# A nanobody against a putative pterin-4-alpha-carbinolamine dehydratase

The surface covered by this nanobody consisted of a largely hydrophobic helical face and the neighboring edge of a β-strand. It belonged to a putative pterin-4-alpha-carbinolamine dehydratase from Alphaproteobacteria. All structures and outcomes described here were computed, with none measured.

Target sequence: MHKLKENELLALTQDCPRWKIDPDGKSIRADLSFADFKAAFAFMVAVAAEADRLDHHPEWFNVYNRVQIRLTTHDADAVTDRDQALARFIEQAALSSGVSPATSPA

Starting nanobody: EVQLVESGGGLVQPGGSLRLSCAASGFTVIKYFMSWVRQAPGKGLEWVSYIYGKGGTTNYADSVKGRFTISRDNSKNTLYLQMNSLRAEDTASYYCARLDVDGVARFVWGQGTLVTVSS

A model of the two together, with the target as the first chain:
Amino acid sequence: MHKLKENELLALTQDCPRWKIDPDGKSIRADLSFADFKAAFAFMVAVAAEADRLDHHPEWFNVYNRVQIRLTTHDADAVTDRDQALARFIEQAALSSGVSPATSPA
Amino acid sequence: EVQLVESGGGLVQPGGSLRLSCAASGFTVIKYFMSWVRQAPGKGLEWVSYIYGKGGTTNYADSVKGRFTISRDNSKNTLYLQMNSLRAEDTASYYCARLDVDGVARFVWGQGTLVTVSS
């Protein structure tokens, strides 16, 4: 388990632009929108299954077609390579469920 | 302790029917998104159906729509999946799952029940 350096955090958010670094630099968040609740739910099933497999779980909140996700490693009080791996999986799972395109800052 | 126990799987011929049950304990099924998911041999998890809320709002994957019916009996805290017009591609282990949509992204899972659709 390795804490991400600042340049690694920036690279992650450039590669996966839906992920944003929190102001304290200790977590990352994504705010995802899907066509409907069915699509959002299918996405959440995929993420929960991978989180269990990795024994590393994000925090999330769903309202209808939206899923808000926060990733951090509590033991490290930081974003780690475990968060990075899950963030990349979440990007691919979201694309598979038809997530709305990453937008410029709204 | 939160538990989910699936039952009702078995061997069935194409075109046949089965009814799966999922007995829940330690929580009340009406308060959660309850779903069936399945895993065919050598494949990933596929969401099948969910039921939620006091009104029992349901939804289904396109692959099973019209053939499968999810239901629940709140007095018995039990979830059901009625599977009709079964096809070979429905062969899978079927899992009952509670998905937490607020907080930690995790399931509560059952052990699964195997459904084999074969001549």

Numbering runs sequentially along each chain, not by an antibody scheme. Initially, the binder's CDR1, CDR2 and framework covered the target's helical residues, including F37, K38, F41 and V45, while CDR3 followed the strand around target W60. Each candidate carried swaps in the binder and was compared with the current lead, the best design up to then.

## N59Y/G103D

Under N59Y/G103D, predicted affinity went down. Binder N59 in CDR2 had rested against target K38, and G103 in CDR3 had hydrogen-bonded, backbone to backbone, with target W60. The candidate could not be placed confidently, leaving either swap a possible cause. The starting design remained the lead.

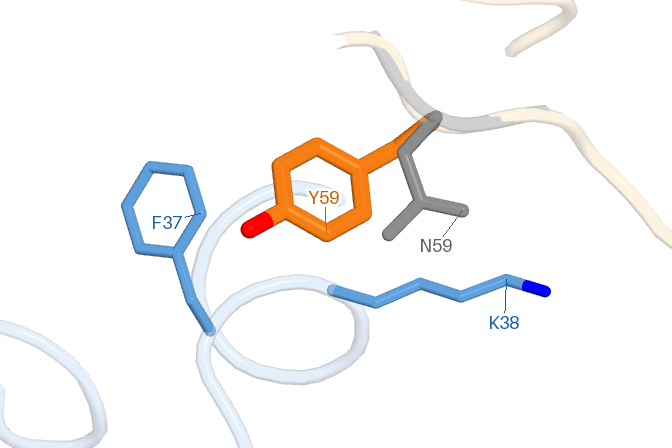
N59Y overlaid on the earlier pose near target F37 and K38, with the old side chain gray, the new one orange and target residues blue. Only one of the repeated predictions is pictured each time, with dashes for its possible hydrogen bonds; the text counts only contacts that most of the models share.

## F33L/A105I

Bearing F33L/A105I, the binder was predicted to bind more strongly. In CDR1, L33 kept the phenylalanine's contacts with target F37 and F41. In CDR3, A105 had touched target P58 and W60, bonding to the P58 backbone. I105 instead paired with the W60 backbone and packed against target M44, W60, F61 and N62.

The pose shifted: binder G103 now paired with target N62, framework V37 reached target V45, and binder F107 reached target M44. Binder L99 lost target M44 and W60, and binder D100 lost its bond to W60. The larger isoleucine may have filled the space between helix and strand better, although neither swap was tested alone. Both were carried forward.

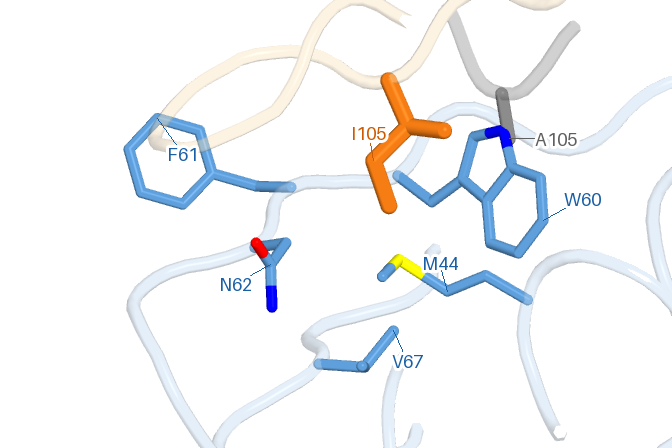
A105I among target M44, W60, F61, N62 and V67, with the old binder overlaid on the new pose.

## S35T/G103A

Following S35T/G103A, the target was expected to be bound less well than by the current lead. Binder S35 in CDR1 had grazed target F41, while G103 paired with the target N62 backbone. Each swap added a methyl group, perhaps crowding the interface or restricting the loop. No reliable pose emerged, and both were dropped.

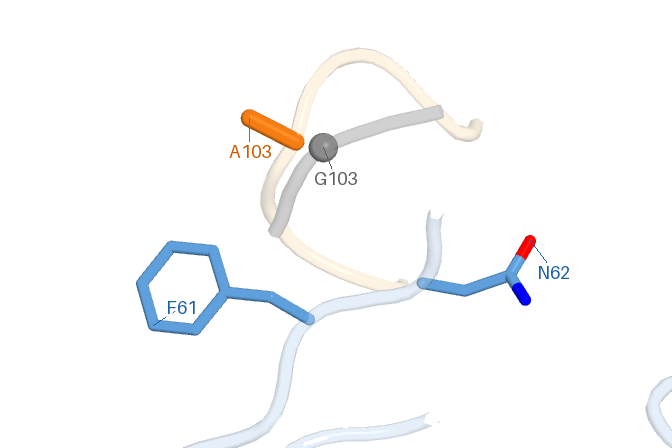
G103A beside target F61 and N62.

## Y50E/D102R

In terms of predicted binding, Y50E/D102R made the binder far inferior to the current lead. Y50 in CDR2 had packed against target F37 and F41, and D102 in CDR3 had bonded through its backbone to target N62. A carboxylate would suit those aromatic rings poorly, but the charge reversal at 102 could also have mattered. The candidate, whose pose was uncertain, was discarded.

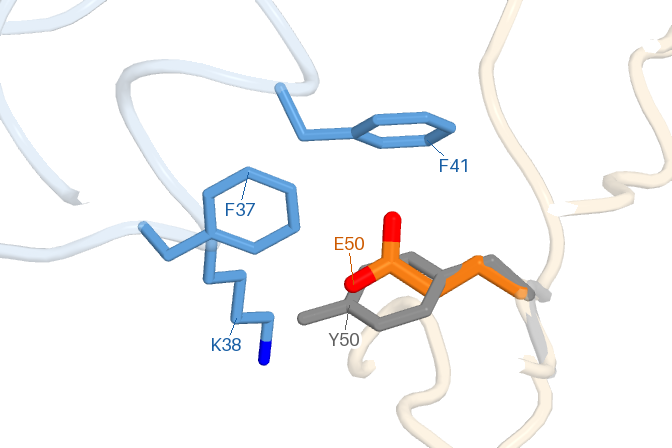
Y50E overlaid on the earlier pose near target F37, K38 and F41.

## N59I

Under N59I alone, computed affinity fell sharply. Binder N59 had only brushed target K38, yet with isoleucine there was no dependable pose. A branched hydrocarbon may be a poor neighbor for the charged lysine, though so light a contact hardly explained the size of the loss. Asparagine stayed.

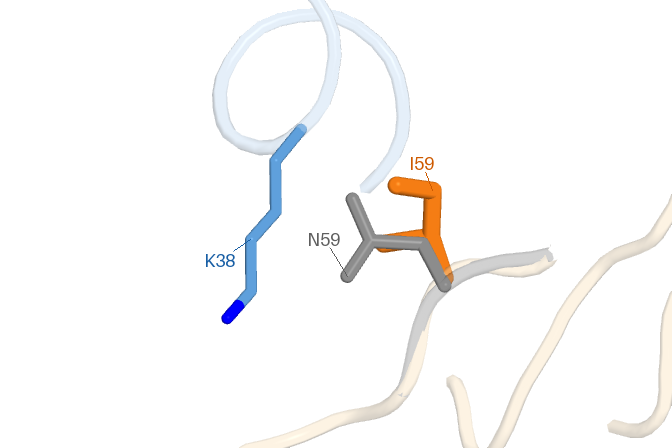
N59I overlaid on the earlier pose beside target K38.

## L33W/F107A

With L33W/F107A, the binder was predicted to bind much less strongly. Binder L33 had lain against target F37 and F41, and F107 in CDR3 had covered target M44, V45, A48 and W60. Tryptophan may have overfilled one site while alanine left the other hollow. The placement was unresolved, and neither swap was kept.

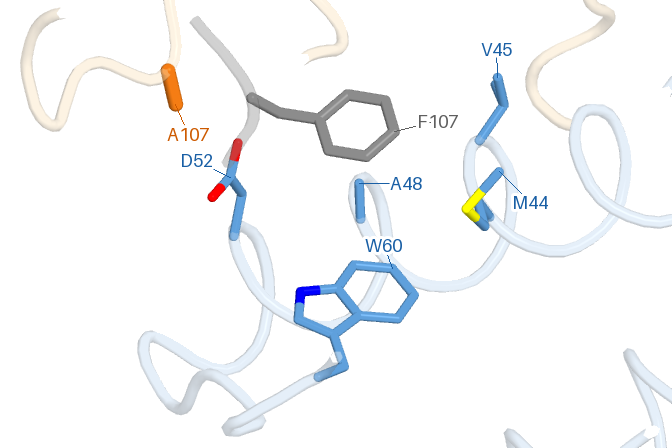
F107A overlaid on the earlier pose near target M44, V45, A48, D52 and W60.

## V104M/I105T

After V104M/I105T, modelled binding was weaker than the current lead's. Binder V104 had skimmed target W60 and F61, whereas I105 was packed between helix and strand. Smaller, polar threonine would plausibly fill that space less well, but without a trustworthy pose, methionine's share was unknown. The lead was unchanged.

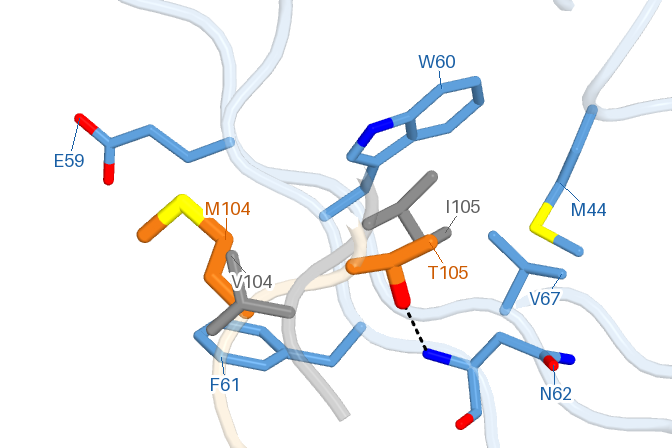
V104M/I105T near target M44, E59, W60, F61, N62 and V67.

## V101I/G103D

As a predicted binder, the V101I/G103D candidate was far inferior to the current lead. V101 in CDR3 had lightly touched target F37, M44 and N62, and G103 had paired with the N62 backbone. Glycine may have allowed a loop shape that aspartate resisted, although the added bulk at 101 could have contributed. The candidate found no convincing pose and was set aside.

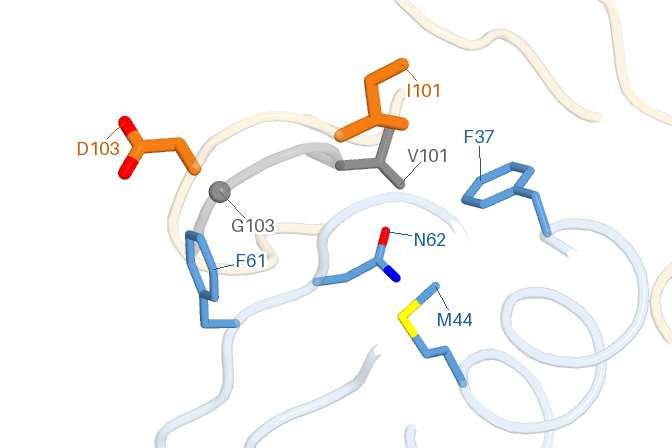
V101I/G103D near target F37, M44, F61 and N62.

## Y50R/L99D

Under Y50R/L99D, expected affinity dropped steeply. Binder Y50 and CDR3 residue L99 had both packed against target F41, with Y50 also meeting F37. The swaps probably put charges where this aromatic patch favored hydrophobic cover. No pose was well supported, and neither swap survived.

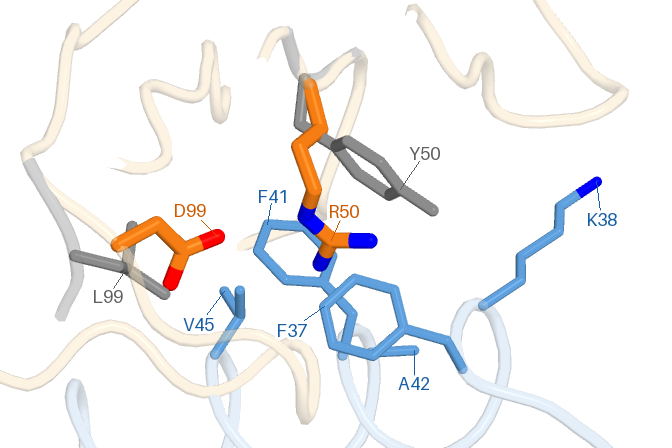
Y50R/L99D overlaid on the earlier pose near target F37, K38, F41, A42 and V45.

## V104N

Bearing V104N, the binder was predicted to bind more strongly. Valine had made only glancing contact with target W60 and F61, whereas asparagine hydrogen-bonded to the W60 backbone. A strand edge exposes polar groups that an amide can satisfy, which likely explained the gain. Binder G103 lost its pairing with target N62, and binder F107 exchanged target W60 for F41. This became the current lead.

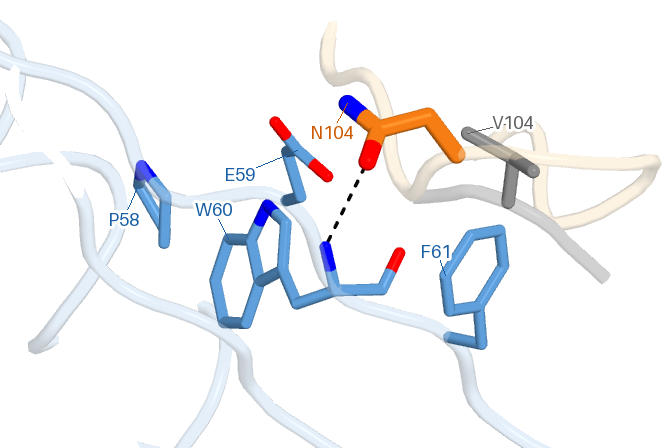
V104N beside target P58, E59, W60 and F61.

## G103I/I105P

Following G103I/I105P, the target was expected to be bound far less well. Binder G103 now only grazed target W60 and F61, but I105 still paired with the W60 backbone. Proline lacks the backbone NH used in strand pairing, and isoleucine at 103 may have stiffened the loop. The candidate could not be positioned reliably and was dropped.

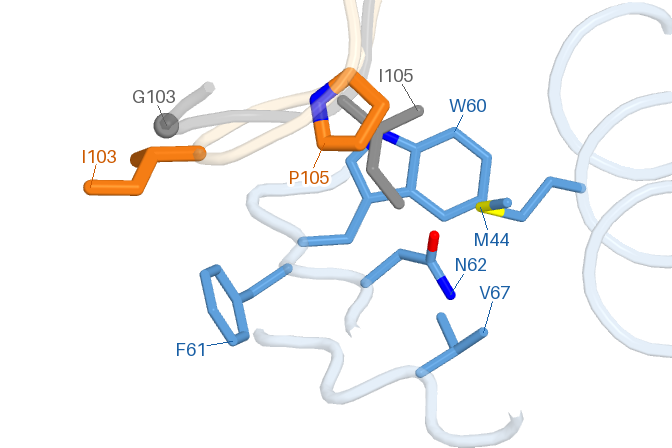
G103I/I105P near target M44, W60, F61, N62 and V67.

## N59Y/I105S

For predicted binding, N59Y/I105S left the binder far inferior to the current lead. Tyrosine again replaced the small amide against target K38, while serine removed most of the side chain that had packed on target M44 and the strand. Either could explain the loss, as the new pose was uncertain. Neither was retained.

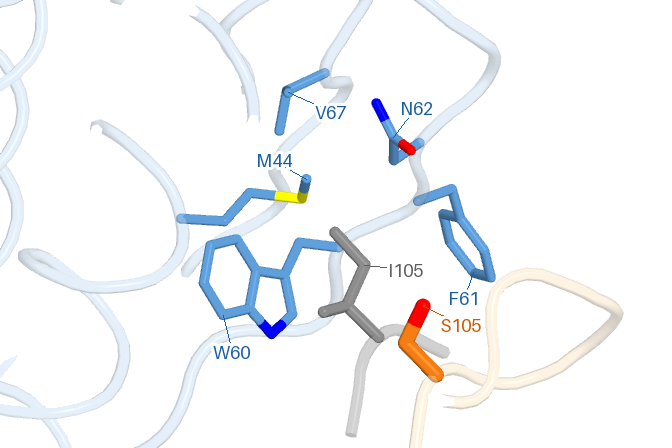
I105S overlaid on the earlier pose near target M44, W60, F61, N62 and V67.

## N59E/V101S

Under N59E/V101S, computed affinity went up. Binder E59 touched target K38 more lightly than asparagine had, and S101 gave up valine's packing on target N62 without finding a steady partner. These contacts did not explain the gain. Attraction between glutamate and lysine was plausible, though no salt bridge appeared. Both swaps entered the lead.

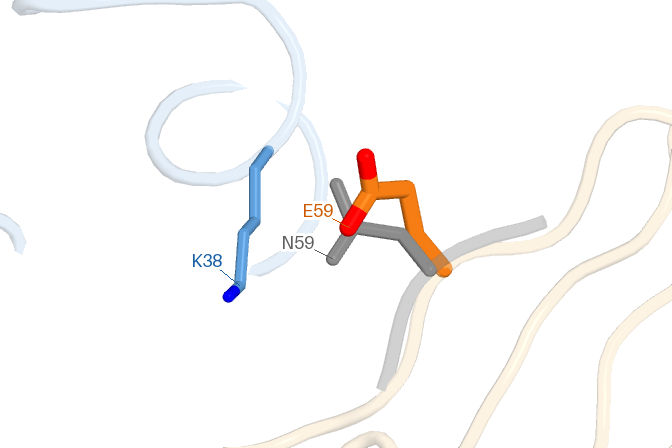
N59E beside target K38.

## V29I/K31S

Carrying V29I/K31S, the binder was predicted to bind with about the same strength. Neither CDR1 position touched the target consistently, before or after, which fitted the lack of effect. The current lead was kept.

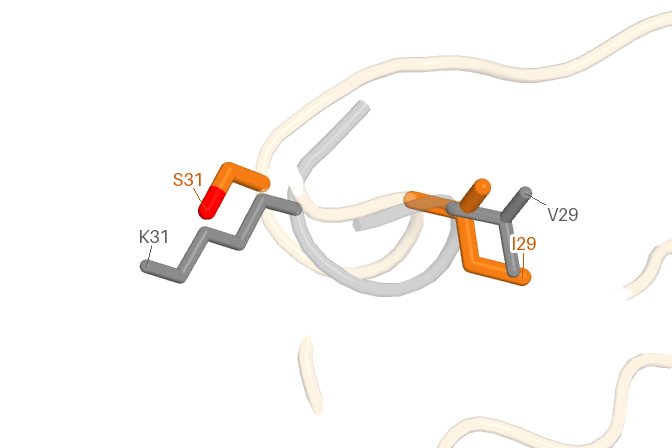
V29I/K31S, with no target residue close enough to draw.

## Y50L/N104V

After Y50L/N104V, modelled binding was far weaker than the current lead's. The pair removed the binder's ring from target F37 and F41 and took away the amide that bonded to the target W60 backbone. Since earlier leads had tolerated V104, losing tyrosine probably contributed as well. No confident placement resulted, and both swaps were rejected.

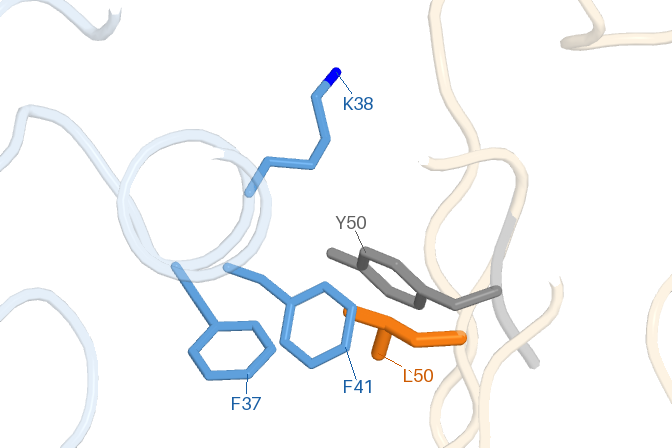
Y50L near target F37, K38 and F41.

## V29I/D102S

In terms of predicted binding, V29I/D102S made the binder superior to the current lead. Neither position held a steady target contact on either side of the change, so the contacts offered no explanation. Both swaps were carried forward.

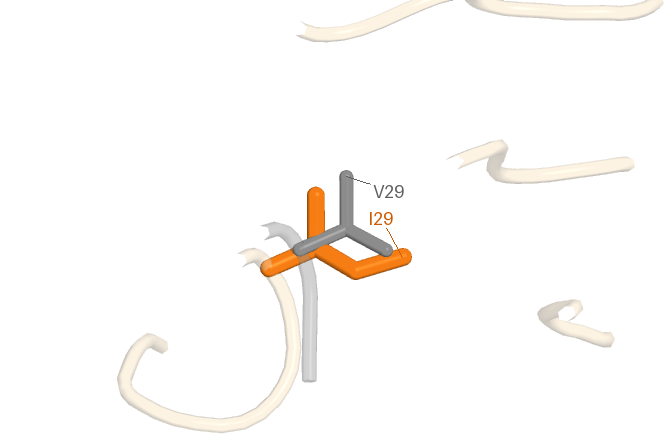
V29I, with no target residue close enough to draw.

## What the target wants from a binder

The best design overall carried V29I/F33L/N59E/V101S/D102S/V104N/A105I. It had a confidently modelled interface and was predicted to bind far better than the starting nanobody.

Final sequence: EVQLVESGGGLVQPGGSLRLSCAASGFTIIKYLMSWVRQAPGKGLEWVSYIYGKGGTTEYADSVKGRFTISRDNSKNTLYLQMNSLRAEDTASYYCARLDSSGNIRFVWGQGTLVTVSS

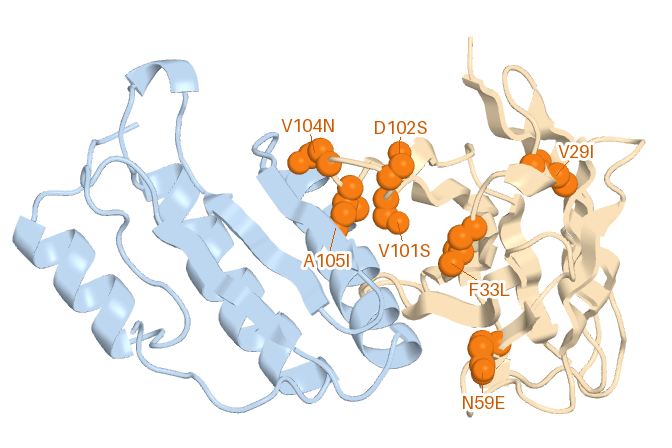
The whole final complex, with the target pale blue, the binder pale orange and side chains that differ from the start as orange spheres.

The predictions favored hydrophobic cover for the helical face. Binder L33, Y50 and L99 gathered around target F41, and binder F107 spanned target F41, M44, V45 and A48. The binder's framework, never varied, supplied V37, L45 and W47 for further packing, and W109 for a hydrogen bond to target D52. Beside target K38, the leads carried polar asparagine or glutamate at binder position 59.

Along the strand, the predictions favored isoleucine at binder position 105, combining hydrophobic bulk with backbone pairing, and asparagine at 104 to bond with the target W60 backbone. Glycine at 103 appeared worth keeping.

Isoleucine at 59 was the clearest thing to avoid. Charges against the aromatic patch, loss of the ring at 50 or 107, tryptophan at 33, any side chain tried at 103, and threonine, serine or proline at 105 also accompanied weaker predicted binding, though always alongside a second swap.